Single replacements in a minibinder for a GreA/GreB domain protein

The target is a transcription elongation factor GreA/GreB C-terminal domain-containing protein from Flavobacteriaceae.

Target sequence: MKEIIIEKREYEMLRQIISNAGHNVDKTYKASIEKLANELKSATIMDKESMPEEIVRFNSIVTVQMPFGDPKSFQIVTPEKSDISQNRLSILAPMGLALFGYAVSDEIMWQFPSGMNAIKILNVEQPDALQK

Starting minibinder sequence: SAERRYRRARELLRLLARAAGEDPAGRAYVAQAREVSERYRGSPSFPIRIGIYLEEALSYLLMAGRLEDPEEVQRMLREITQ

Computed backbone of the complex, before any changes:
Amino acid sequence: MKEIIIEKREYEMLRQIISNAGHNVDKTYKASIEKLANELKSATIMDKESMPEEIVRFNSIVTVQMPFGDPKSFQIVTPEKSDISQNRLSILAPMGLALFGYAVSDEIMWQFPSGMNAIKILNVEQPDALQK
Amino acid sequence: SAERRYRRARELLRLLARAAGEDPAGRAYVAQAREVSERYRGSPSFPIRIGIYLEEALSYLLMAGRLEDPEEVQRMLREITQ
Repeated sequence: MKEIIIEKREYEMLRQIISNAGHNVDKTYKASIEKLANELKSATIMDKESMPEEIVRFNSIVTVQMPFGDPKSFQIVTPEKSDISQNRLSILAPMGLALFGYAVSDEIMWQFPSGMNAIKILNVEQPDALQK
Repeated sequence: SAERRYRRARELLRLLARAAGEDPAGRAYVAQAREVSERYRGSPSFPIRIGIYLEEALSYLLMAGRLEDPEEVQRMLREITQ
């Protein structure tokens, strides 16, 4: 399992988001959140200027290949900015929890309710706001 | 009202169950959200709790290509969580 890579400010934001979510969820969902929290303990933390462009970050537009269907694209956002009509999925959604901090070409094994499945990251596009 | 939110959640869950069809993961996410809606019916925490699980189900169904009308679903979600 690869170490995730995260920008310093985003690391602090994500820690806060995880802490708040744990306050309001049942045990079943909490385990998935705790998995990401554990990945953060060993994450590589980088300055904004050092962040590779291929890393999934907040506001990244990510294209993935699920084990089924055609590739899909979505933007990973903070929970309060979630909007499925604009393909904006919360970092706390299954895909956010699975993909954050990984890179283009990575293949992630994730535990769905139906069993373990591989997700492949085909592309990551960084919005200008993240680059500036 | 609390009962209005609950009725709206049930309506959205029926739509999501149809969207999931025979997809086992989709069905499991919908079932989980339904269980939460029943467990916390009438609770002051209902909007927050159900919102988290509905978003989980919705994000999966969107990724699986099973949501035909994401704008309607988003509107319904807001009626439940706000």

Every binding outcome here, like every structure, comes from a prediction rather than a measurement.

The first candidate changes the binder's Arg39 to His, in helix 2, and is predicted to bind more weakly than the starting design. Arg39 has no steady target contact, and the variant cannot be placed reliably, so contacts do not explain the loss. The starting design remains the parent sequence, the best so far and the basis for the next replacement.

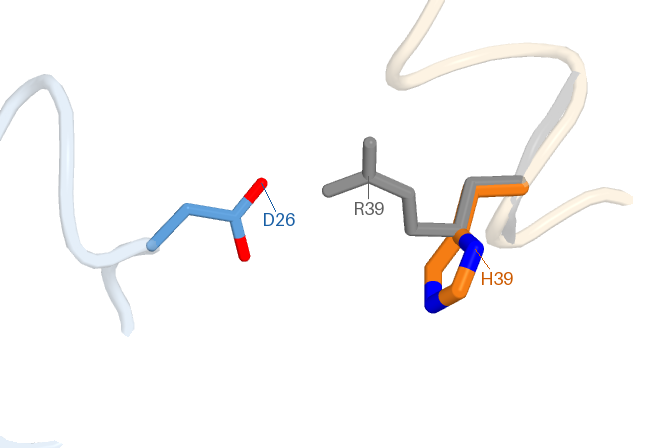
Arg39 to His, overlaid on the parent's pose near target Asp26, with the old side chain gray, the new one orange and the target blue. Only one of the repeated predictions is pictured each time, with dashes for its possible hydrogen bonds; the text counts only contacts that most of the models share.

Changing Arg39 to Tyr also weakens predicted binding, and the pose is again uncertain. Both replacements give up arginine's positive charge, so a longer-range attraction to the target may be involved. Arg39 stays.

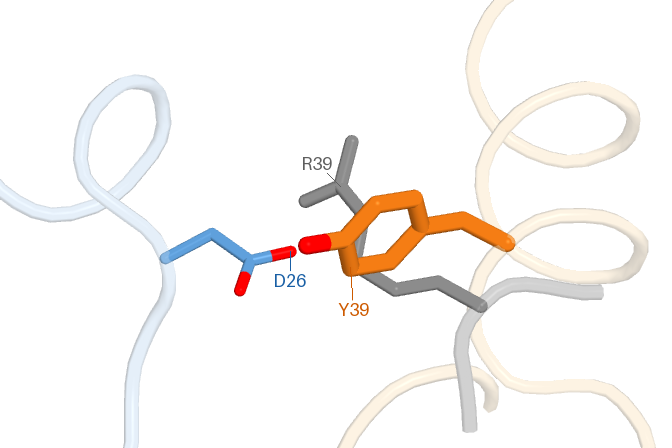
Arg39 to Tyr, with target Asp26.

With Leu58 to Glu, in helix 3, predicted binding is weaker. Leucine rests against the target's Ile84, while the glutamate variant has no dependable placement. A charged group is probably a poor neighbor for that hydrophobic side chain, and the replacement is dropped.

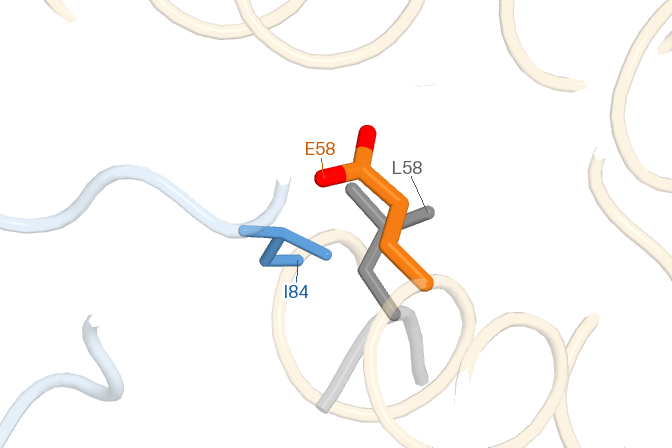
Leu58 to Glu, with target Ile84.

Tyr60 to Met, on the same helix, gives a candidate predicted to bind more weakly. The tyrosine ring lies against the target's Phe68 and Phe112. Methionine's contacts are uncertain, but a flexible chain may fit this aromatic patch less well than a flat ring. The parent sequence is unchanged.

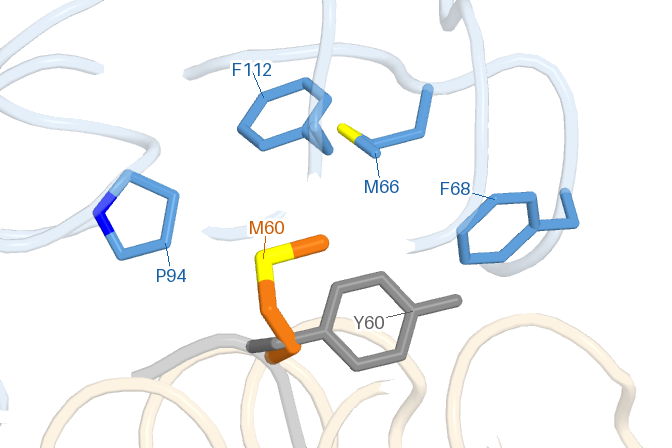
Tyr60 to Met, with target Met66, Phe68, Pro94 and Phe112.

Predicted binding is also weaker for Ile48 to Leu, earlier in helix 3. Isoleucine touches the target's Asn24, and the variant yields no trustworthy complex. The two side chains share a size and differ in branching, which suggests that shape matters here. Ile48 is retained.

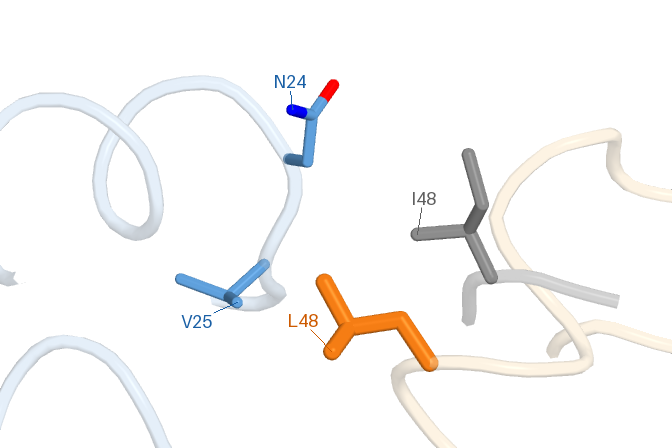
Ile48 to Leu, with target Asn24 and Val25.

The candidate carrying Tyr60 to Phe is predicted to bind more weakly and is set aside. It keeps the ring that meets the target's Phe68 and Phe112, yet its pose is unresolved. Both phenylalanine and methionine lack tyrosine's hydroxyl, so that group may matter, although the parent's contacts show no hydrogen bond from it to the target.

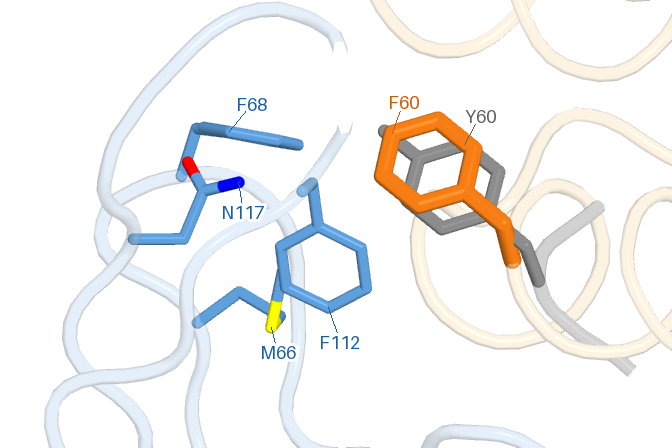
Tyr60 to Phe, with target Met66, Phe68, Phe112 and Asn117.

Changing Met63 to Leu, in helix 3, makes predicted binding stronger. Methionine reaches the target's Lys72, Phe74, Leu89 and Met95, and leucine keeps the hydrophobic partners while letting go of Lys72. A less flexible side chain may settle into this patch at lower cost. Elsewhere, the binder's Arg49 gains a contact with target Asn24 as Ile52 loses one. Leu63 enters the parent sequence.

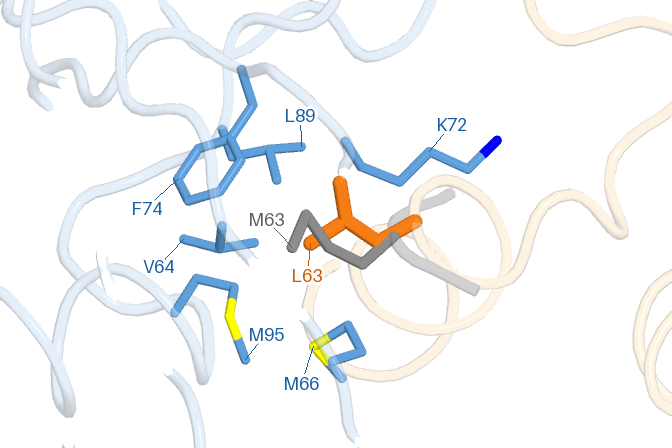
Met63 to Leu, with target residues including Lys72, Phe74, Leu89 and Met95.

With Gln74 to Ala, in helix 4, predicted binding is far weaker. Glutamine sits against the target's Asp83 and Ile84 and forms a hydrogen bond to the Ile84 backbone. Alanine's methyl group cannot make that bond, and the variant finds no convincing pose. Gln74 probably anchors this helix to the target loop, and it stays.

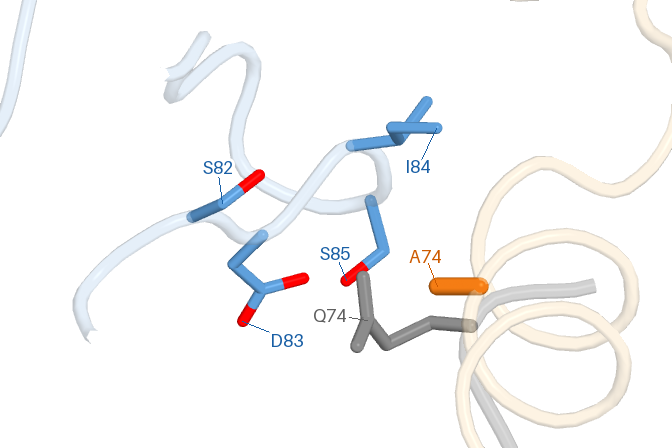
Gln74 to Ala, with target Ser82, Asp83, Ile84 and Ser85.

The Leu63 to Gln candidate is predicted to bind more weakly. Its placement is uncertain, but it puts a polar amide where leucine meets the target's Phe74, Leu89 and Met95. Burying an amide without hydrogen-bond partners is costly, which could account for the result. The parent sequence keeps leucine.

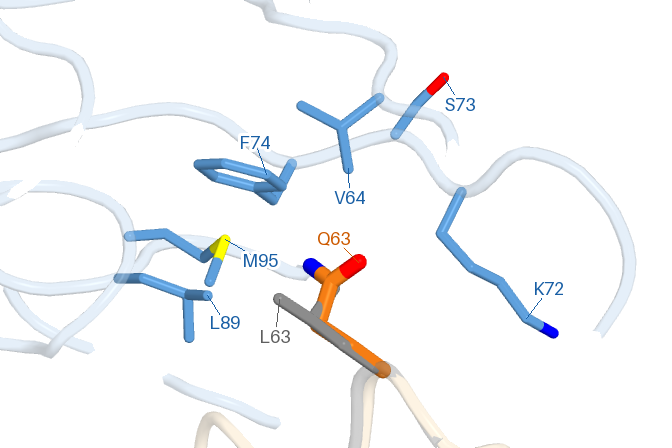
Leu63 to Gln, overlaid on the parent's pose, with target residues including Phe74, Leu89 and Met95.

The Leu58 to Ala candidate is predicted to bind more tightly. Alanine only grazes the target's Ile84, which leucine pressed against, while the binder's Tyr60 picks up contact with target Phe112. A small, helix-favoring residue may let the binder seat better without the charge that glutamate brought here. Ala58 is carried forward.

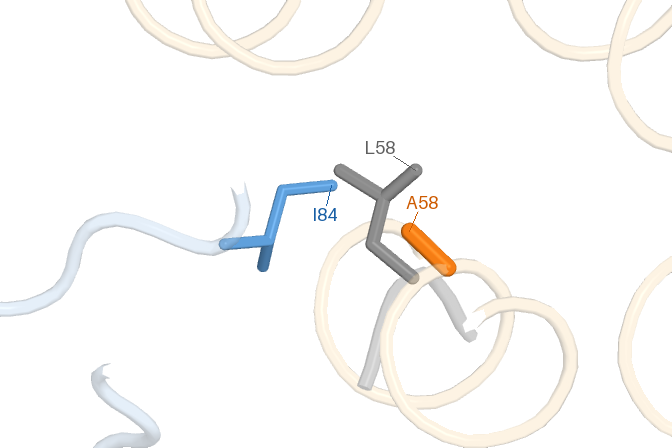
Leu58 to Ala, with target Ile84.

Changing Ala25 to Tyr, in helix 2, leaves predicted binding far weaker. Alanine hardly reaches the target's Ser114, whereas tyrosine contacts Phe68, Phe112, Ser114 and Asn117 and forms a hydrogen bond to Asn117. The binder's Gln32 also gains contact with target Pro113. These added contacts do not explain the loss, though the bulky ring may crowd the interface. Ala25 remains.

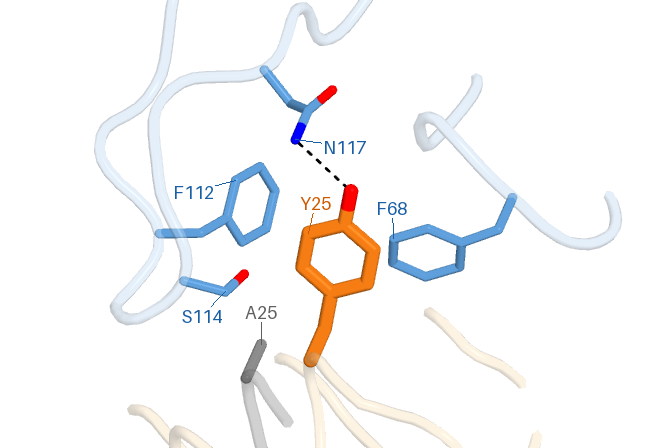
Ala25 to Tyr, with target Phe68, Phe112, Ser114 and Asn117.

For Leu67 to Ala, in the loop between helices 3 and 4, predicted binding is much weaker. Leucine only brushes the target's Ile84, too little to explain so large an effect, and the variant has no reliable pose. Leu67 may instead support the binder's own fold, and it is kept.

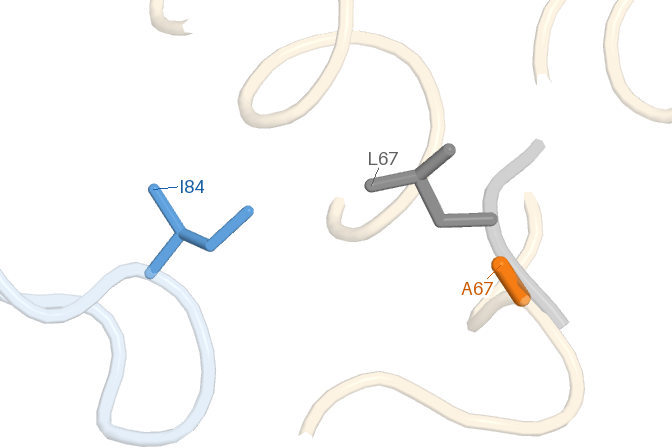
Leu67 to Ala, with target Ile84.

Leu63 to Val strengthens predicted binding. Valine still meets the target's Phe74 and Met95 but no longer Leu89. Nearby, the binder's Ala58 and Pro70 gain contact with target Ile84, while Val73 loses it and Pro70 leaves target Ser85. Taken with methionine, leucine and glutamine, this suggests that the site prefers a compact hydrophobic side chain. Val63 joins the parent sequence.

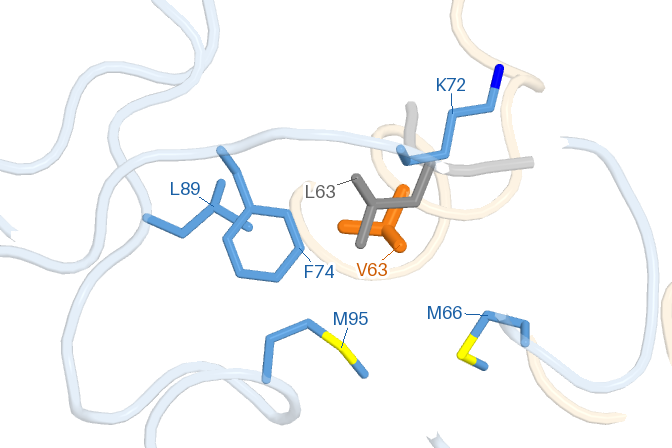
Leu63 to Val, with target Met66, Lys72, Phe74, Leu89 and Met95.

With Glu56 to Ala, in the middle of helix 3, the candidate is predicted to bind more tightly. Both residues lie against the target's Tyr29 and Pro94, so the benefit plausibly comes from removing a charge from a largely nonpolar surface. The binder's Arg49 also gains a hydrogen bond to the backbone of target His23, while Val63 loses contact with target Met95. Ala56 is adopted.

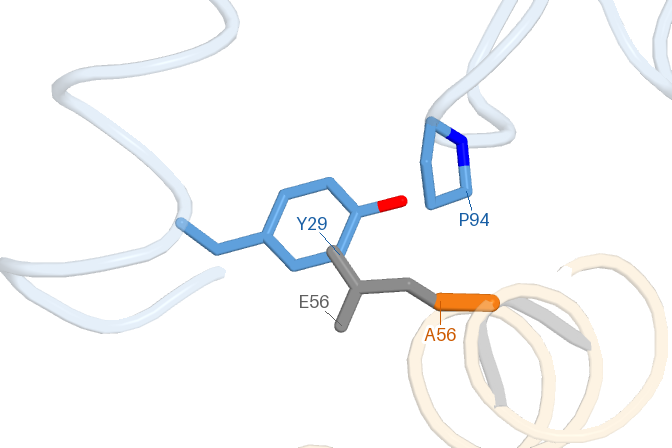
Glu56 to Ala, with target Tyr29 and Pro94.

Changing the binder's own Tyr29 to Phe, in helix 2, leaves predicted binding about the same. Tyrosine touches the target's Pro94, Phe112 and Pro113, and phenylalanine retains only Pro94. The hydroxyl appears more dispensable here than at position 60, but the parent sequence keeps tyrosine.

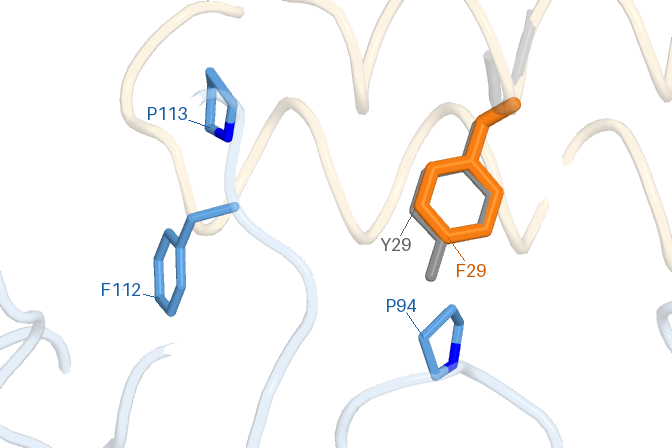
Binder Tyr29 to Phe, with target Pro94, Phe112 and Pro113.

Gly65 to Trp, in the loop after helix 3, makes little difference to predicted binding. Glycine scarcely meets the target's Lys72, while tryptophan lies against Asp70 and Lys72 and forms a hydrogen bond to the Asp70 backbone. The binder's Leu62 also reaches Lys72, but its Tyr53 loses packing and a hydrogen bond with target Asp26. The gains and losses may cancel, and Gly65 stays.

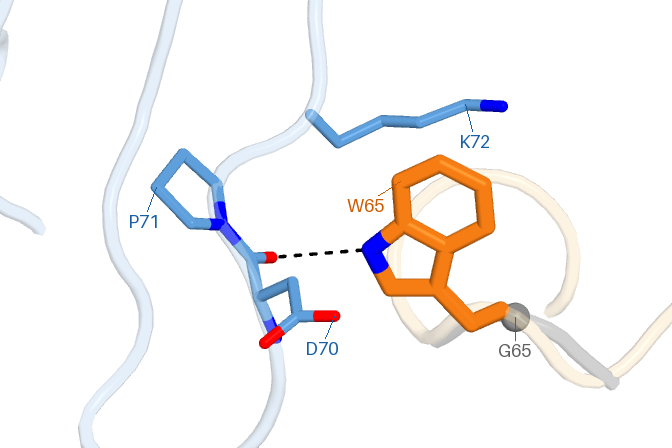
Gly65 to Trp, with target Asp70, Pro71 and Lys72.

The best design of the series combines Glu56 to Ala, Leu58 to Ala and Met63 to Val. It has a confidently modelled interface and is predicted to bind far more tightly than the starting design.

Its sequence is: SAERRYRRARELLRLLARAAGEDPAGRAYVAQAREVSERYRGSPSFPIRIGIYLEAAASYLLVAGRLEDPEEVQRMLREITQ

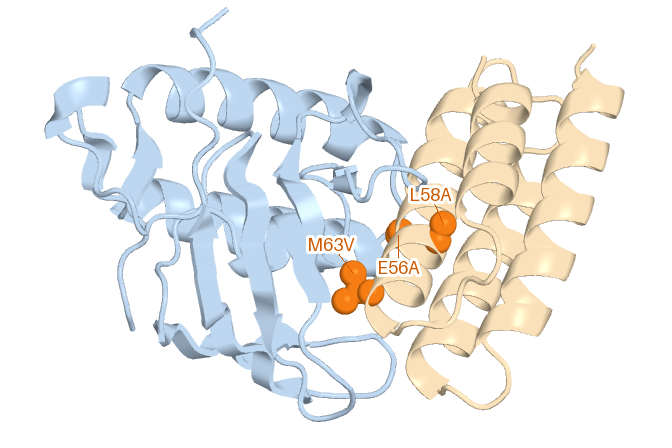
The final complex, with the target pale blue, the binder pale orange and the side chains that differ from the start as orange spheres.

Against this target, the predictions favor small nonpolar side chains at three places on binder helix 3: alanine at 56 against target Tyr29 and Pro94, alanine at 58 beside Ile84, and valine at 63 against Phe74 and Lys72. They also favor keeping the binder's Tyr60 against target Phe112, its branched Ile48 beside Asn24, and especially its Gln74, whose amide bonds to the Ile84 backbone. An aromatic ring at binder position 29 covers target Pro94, with tyrosine and phenylalanine faring alike.

The modelled interface also includes hydrogen bonds from binder Arg49 and Tyr53 to target His23 and Asp26, respectively, and a salt bridge from binder Arg78 to target Asp83, though no replacement tests these positions.

The predictions disfavor glutamate at binder positions 56 and 58, a polar amide at 63 and a bulky ring at 25. They also argue for keeping Arg39 and Leu67, even though neither makes much contact with the target.